The target is a phospholipase D from Verrucomicrobiota, possibly a single domain of the protein. The site is mostly helical and rich in arginine and lysine, with hydrophobic side chains among them.

Target sequence: MPSRLNELLEHYSRTLSDGRLSRGERRAIEAILADAGFDTHQKANLQSRLFKLAKSRVKSARAHDAFDWLQDALKTIPNKETRQTVSKVFFSPGDRCLKAINSLIGMARQKVDICVFTITDNRITDAIKRADRHGIRIRVITDNDKSHDAGSDIQELRRSGIPVRMDPTPDHMHHKFAVVDNNTVITGSYNWTRSAATRNFENLLVTDEPKIVKAYVKEFTHLWREFA

The binder is a nanobody, numbered sequentially along its chain rather than by an antibody scheme.

Starting sequence: EVQLVESGGGLVQPGGSLTLSCAASGFDMKEYLTAWYRQAPGKKRELVAGVSEEVGRKYMDSVKGRFTISRDNAKNSVYLQMNSLRAEDTAVYYCAAEGPDGFDIDYWGQGTLVTVSS

Here is the predicted structure of the unmutated complex.
Amino acid sequence: MPSRLNELLEHYSRTLSDGRLSRGERRAIEAILADAGFDTHQKANLQSRLFKLAKSRVKSARAHDAFDWLQDALKTIPNKETRQTVSKVFFSPGDRCLKAINSLIGMARQKVDICVFTITDNRITDAIKRADRHGIRIRVITDNDKSHDAGSDIQELRRSGIPVRMDPTPDHMHHKFAVVDNNTVITGSYNWTRSAATRNFENLLVTDEPKIVKAYVKEFTHLWREFA
Amino acid sequence: EVQLVESGGGLVQPGGSLTLSCAASGFDMKEYLTAWYRQAPGKKRELVAGVSEEVGRKYMDSVKGRFTISRDNAKNSVYLQMNSLRAEDTAVYYCAAEGPDGFDIDYWGQGTLVTVSS
């Protein structure tokens, strides 16, 4: 990791003596960046080092102030291209779907919005309750009929003080999604049940793609209001 | 015996960098959600960054772009690279591992103090 960063800085430094990046130099640097696969942190570090490099070529305190101002000004501009999206798919039988669900709940910082047909797997119920005890705002939308089934954990969640809403109509609410911190979505065929983990062939998608997350946030918000 | 042992804390100037390390023994870190938490005096302990095999890396908003969590499964260790440190990053930093099966378990390290001061 550091050697790829130093390689890039060497390329940039060689171009600075001219005061411009030629088309060929830009292409070489772009190729190295594409191959290196830097995450957001590494790209931010590179940008900081480029400002240091530029400042090293001027003596004026006024010029240094201008570079510092420019660096700060650029931070106010949103940069979606520095954000790397992640999309992963897991399948059951097996414990990978459970692990993905519970990892996201365990990493929650602010809130978890859950819209699922049924919850009977106490391993997930326990993770939800732990997040709630840690101050994470939990909200649950679930199916009316399934919430009364034997083995449902919905009443346990309610008794813990977690808000639960249900479709008041005879139609099923058949979603199986959750939104974590308004930045990550879990969705798929996987009911939050032990049979989904051990017997059924299910799929689970985890994604932080902004357009997809926004759509699920909107759907959850709509249903939450609708089932008041 | 299960142990998480942190190292790498210390005193650093604002804008400086530090790397925290956490070595695990007695369990396979890759099977767990592993994370760095921090606690400043008078404040609640807060999740700084986490990593799992299934969902990758997540960060608190105030450290995005400055901190990197990484895990070396061969060394059974997790790291926190902290760049562009600020006074508000001053805290005791804890390594933690949380099981995926929903039990309220935490293997916690002893903590390592990070002080950001001029």

All structures and binding effects here come from computation, not experiment. The starting design serves as the first running best.

## Trial 1: Glu54→Val

In the binder's CDR2, Glu54 rests against target Phe90, Lys99 and Ala100, with a salt bridge to Arg96 and a backbone hydrogen bond to Lys88. With valine there, the design is predicted to bind worse, and the change is dropped. The variant cannot be placed reliably, but lost charge and reach are plausible causes.

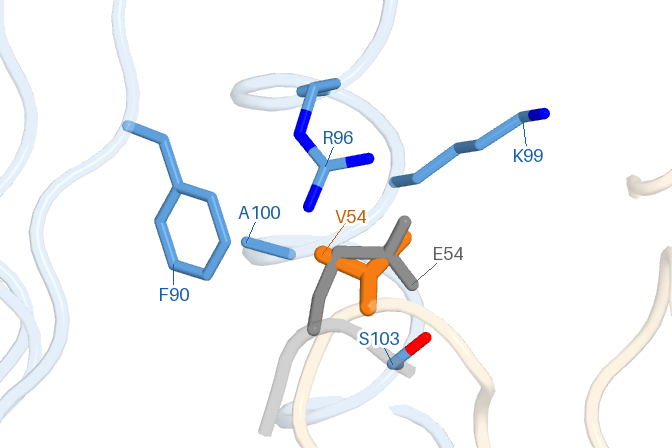
Glu54→Val near target Phe90, Arg96 and Lys99, with the old side chain gray, the new one orange and target residues blue. Dashes in these pictures mark polar contacts in a single prediction; a bond that most other predictions lack is treated as absent in the text.

## Trial 2: Glu54→Phe

The same glutamate, beside target Phe90 and Arg96, becomes aromatic. The modelled interaction gets weaker, so Glu54 stays. The new contacts are uncertain, though the result suggests that hydrophobic bulk does not replace an acid in these basic surroundings.

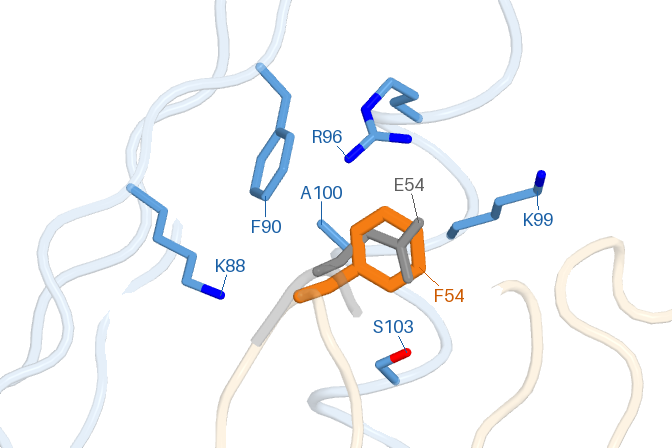
Glu54→Phe among target Lys88, Phe90, Arg96 and Lys99.

## Trial 3: Glu53→Ser

Binder Glu53 makes a backbone hydrogen bond to target Lys88. Serine is predicted to be very harmful and is not kept. No dependable pose emerges, and a backbone contact alone does not explain so large an effect.

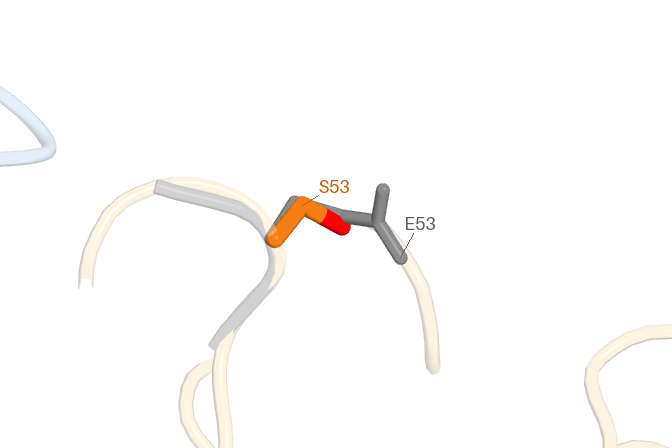
Glu53→Ser laid onto the earlier pose, with no target residue close enough to draw.

## Trial 4: Glu54→Asp and Gly56→Asp

One change shortens the acid paired with target Arg96; the other adds an acid at binder Gly56, which grazes target Lys88 and Met107. Together they are predicted to destabilize the complex greatly, and both are discarded. Without a trustworthy structure, shorter reach at 54 and crowding at 56 remain guesses that this trial cannot separate.

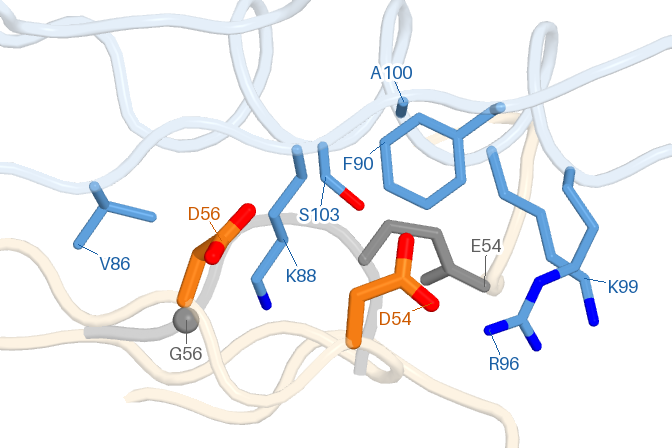
Glu54→Asp and Gly56→Asp laid onto the earlier pose, near target Lys88, Phe90 and Arg96.

## Trial 5: Val55→Trp

Val55 of CDR2 nestles among target Ala100, Ser103, Leu104 and Met107. The tryptophan variant is predicted to bind far worse, leaving the running best unchanged. Its placement is unclear, but an indole is probably too large for a space that fits valine.

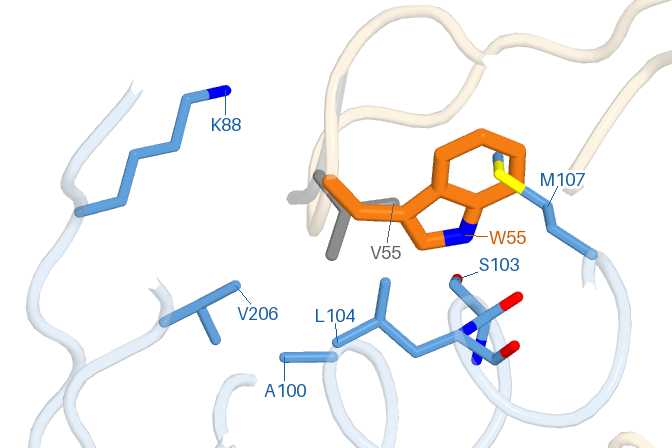
Val55→Trp laid onto the earlier pose, beside target Ala100, Ser103, Leu104 and Met107.

## Trial 6: Asp106→Glu

Asp106, in the binder's CDR3, has no lasting contact with the target. Lengthening it to glutamate is predicted to be beneficial, and this becomes the running best. Glu106 lies against target Arg130 and hydrogen-bonds to His134, although binder Glu53 loses its backbone bond to target Lys88. The extra methylene likely brings the same charge within reach of this basic helix.

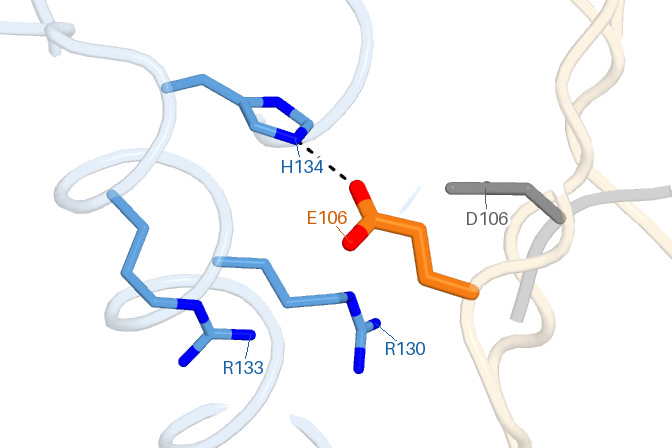
Asp106→Glu beside target Arg130, Arg133 and His134.

## Trial 7: Val55→Pro

Proline replaces the valine that sits against target Ala100, Ser103, Leu104 and Met107. The modelled interaction gets much weaker, and valine stays. No reliable pose is available. Since proline is close to valine in size, its constrained backbone and missing amide hydrogen may be what the loop cannot accept.

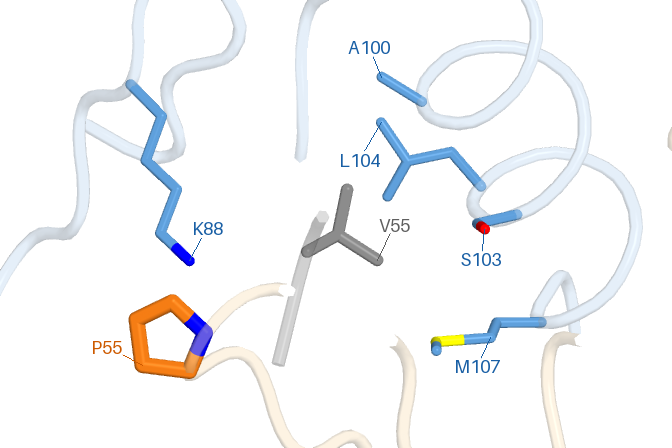
Val55→Pro laid onto the earlier pose, near target Ala100, Leu104 and Met107.

## Trial 8: Gly56→Trp

Binder Gly56, which only brushes target Lys88 and Met107, gains a large side chain. This is predicted to be strongly deleterious and is set aside. The variant's contacts are unresolved; the loop may need glycine's flexibility or small size.

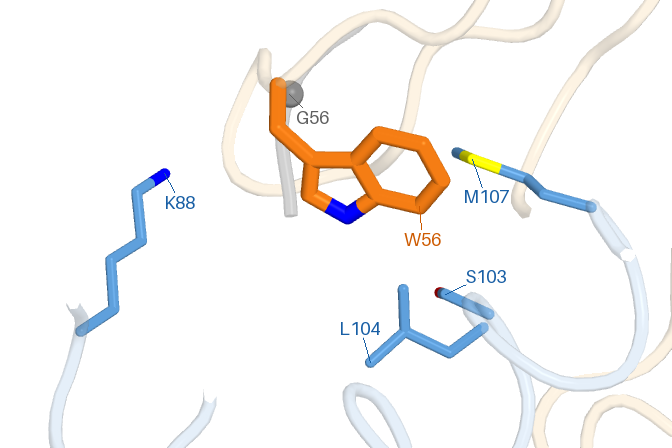
Gly56→Trp laid onto the earlier pose, near target Lys88 and Met107.

## Trial 9: Pro100→Leu

Pro100 of CDR3 leans on target Lys99. Leucine is predicted to stabilize the complex greatly and joins Glu106 in the running best. It covers target Lys99, Asn102 and Ser103, with a backbone hydrogen bond to Asn102. Elsewhere, binder Glu98 settles against target Arg130, and binder Asp104 gains salt bridges to Arg130 and Arg133. Leucine probably fills the helix surface more fully, while removing proline may let the loop adjust.

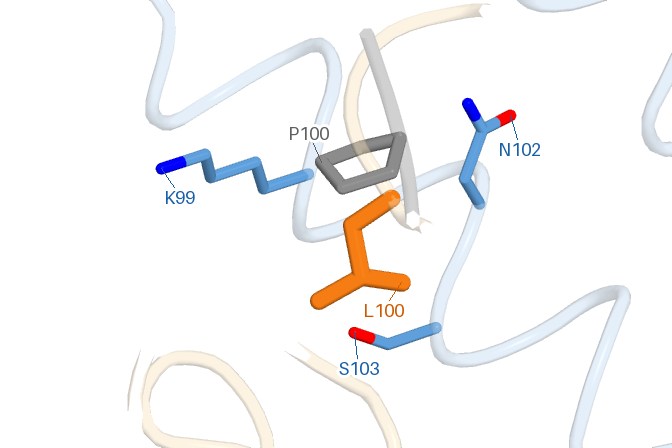
Pro100→Leu beside target Lys99, Asn102 and Ser103.

## Trial 10: Gly56→Tyr and Ile105→Trp

Both binder residues make only glancing contact, Gly56 with target Lys88 and Met107, and Ile105 with target Arg130. The pair is predicted to be very harmful, and neither change is kept. Tyr56 presses against and hydrogen-bonds to target Lys88, while Trp105 finds no steady partner. Binder Lys58 trades its hydrogen bond to target Thr184 for a salt bridge to Asp181, and binder Val55 leaves target Ala100. CDR2 may be displaced, though either change could be responsible for the outcome.

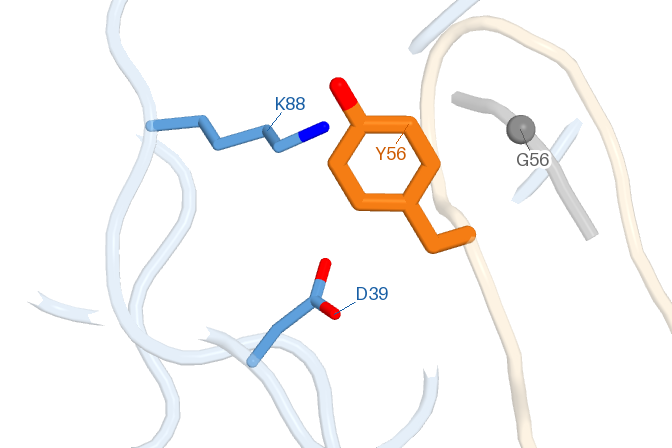
Gly56→Tyr with target Asp39 and Lys88.

## Trial 11: Leu100→Asn

Binder Leu100, spanning target Lys99, Asn102 and Ser103, becomes a polar residue of similar shape. The design is predicted to bind much worse, so leucine remains. Asn100 still touches Lys99 and Asn102 and hydrogen-bonds to Ser103, but the packing against Ser103 and the backbone bond to Asn102 disappear. The new polar bond apparently cannot repay those losses and the cost of stripping water from an amide.

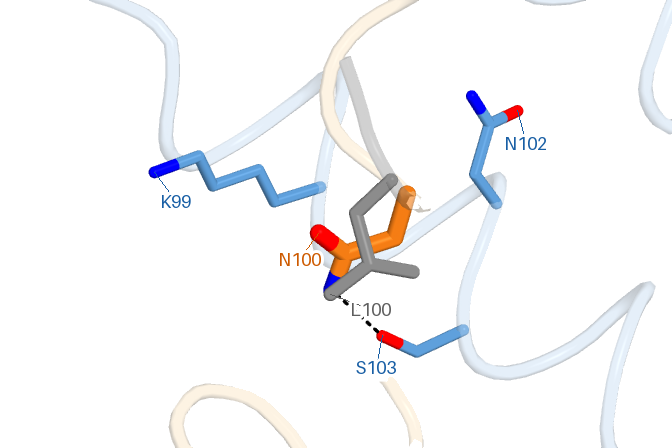
Leu100→Asn beside target Lys99, Asn102 and Ser103.

## Trial 12: Glu98→Leu and Phe103→Ala

In CDR3, Glu98 lies against target Arg130 and forms a salt bridge with it, while Phe103 scarcely reaches that arginine. With both changes the modelled interaction gets stronger, giving a new running best.

Binder Leu98 contacts target Arg130 and His134, and binder Ala103 meets target Asp126. Ala103 and binder Gly99 gain backbone hydrogen bonds to Arg130. Binder Glu106 pairs with target Arg133, while binder Asp104 loses its salt bridges. A closer-fitting loop may outweigh the lost charge pairs, but neither change can be credited alone.

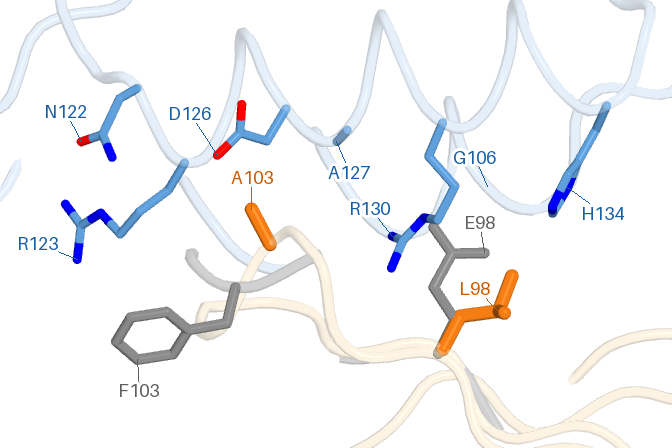
Glu98→Leu and Phe103→Ala near target Asp126, Arg130 and His134.

## Trial 13: Leu33→Gly and Gly99→Glu

Leu33 of CDR1 covers target Gly106 and Met107, and Gly99 of CDR3 has a backbone hydrogen bond to target Arg130. Changing both is predicted to destabilize the complex severely, and the running best stands. Gly33 makes no steady contact, and Glu99 only skims Arg130. Binder Leu98 shifts from target His134 to Gly106, while framework Glu46 and Leu47 lose target Arg109 and Met107, respectively. Lost hydrophobic packing, a disturbed CDR3 or both could account for this.

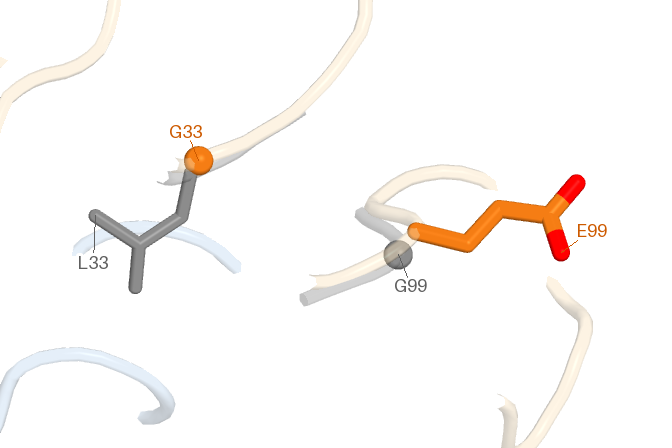
Leu33→Gly and Gly99→Glu, with the old binder laid onto the new pose and no target residue close enough to draw.

## Trial 14: Asp101→Leu and Glu106→Pro

Binder Asp101 sits near a like charge, target Asp95. Binder Glu106 engages target Arg130, Arg133 and His134. The combination is predicted to be deleterious and is not carried forward. Leu101 fits against the target's Asp95, Leu98 and Lys99, but Pro106 retains only Arg130. Binder Glu46, Leu98 and Gly99 also lose their respective links to target Arg109, His134 and Arg130. These losses may outweigh any relief of repulsion; Leu101 alone is untested.

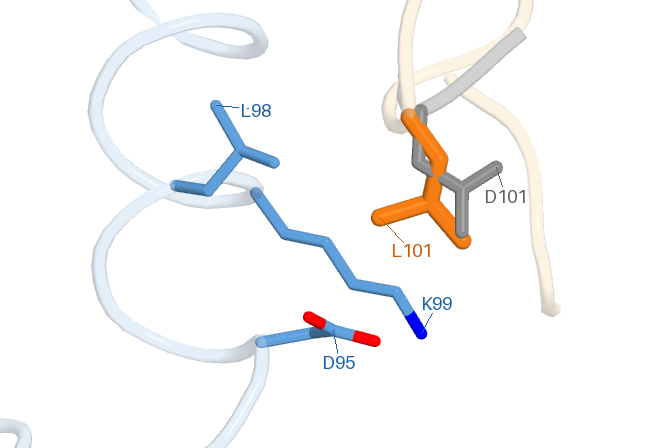
Asp101→Leu near target Asp95, Leu98 and Lys99, with the old binder laid onto the new pose.

## Trial 15: Val55→Gln and Leu100→Gln

Binder Val55 touches target Ala100, Ser103, Leu104 and Met107, while binder Leu100 touches Lys99, Asn102 and Ser103 on the same helix. Glutamine at both positions is predicted to be highly harmful, and the changes are dropped. The pose is uncertain, but polar amides likely suit these packing sites poorly; their separate effects are unknown.

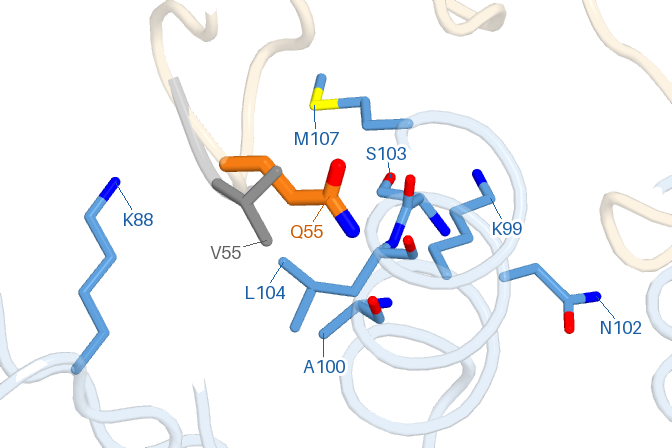
Val55→Gln laid onto the earlier pose, near target Ala100, Ser103, Leu104 and Met107.

## The overall best and what the target favors

The design from trial 12 is the overall best, carrying Glu98→Leu, Pro100→Leu, Phe103→Ala and Asp106→Glu. It is predicted to bind far better than the start, and its interface is modelled with confidence.

Final sequence: EVQLVESGGGLVQPGGSLTLSCAASGFDMKEYLTAWYRQAPGKKRELVAGVSEEVGRKYMDSVKGRFTISRDNAKNSVYLQMNSLRAEDTAVYYCAALGLDGADIEYWGQGTLVTVSS

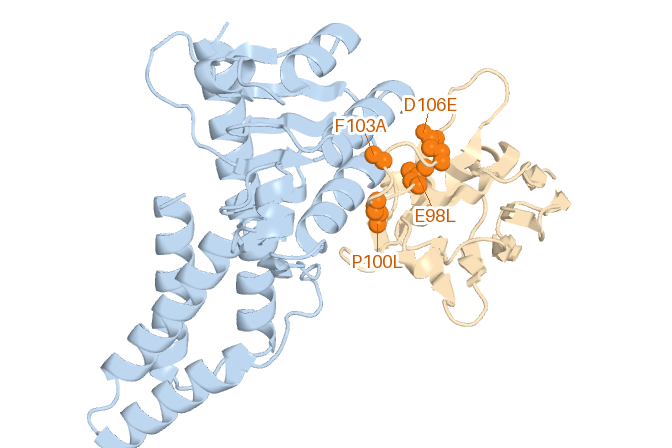
The final complex, with the target pale blue, the binder pale orange and side chains that differ from the start as orange spheres.

Along the target helix from Lys99 to Met107, the predictions favor aliphatic binder residues: a compact valine at 55 and leucine at 100, accompanied by Leu33 and Leu47. Polar contacts surround them, with binder Glu31, Glu46, Ser52 and Lys58 meeting target Lys99, Arg109, Ser103 and Thr184, respectively, though none of these is tested directly.

At target Arg130, Arg133 and His134, the predictions favor the reach of glutamate at binder position 106. They also favor binder Leu98 and Ala103 as a pair, in a loop where Gly99, Ala103 and Ile105 make backbone hydrogen bonds to Arg130.

Every variant with an altered CDR2 is predicted to bind worse, which argues for keeping Glu53, Glu54, Val55 and Gly56. In particular, the predictions disfavor hydrophobic replacements at 54, tryptophan or proline at 55, bulk at 56 and polar amides at 100.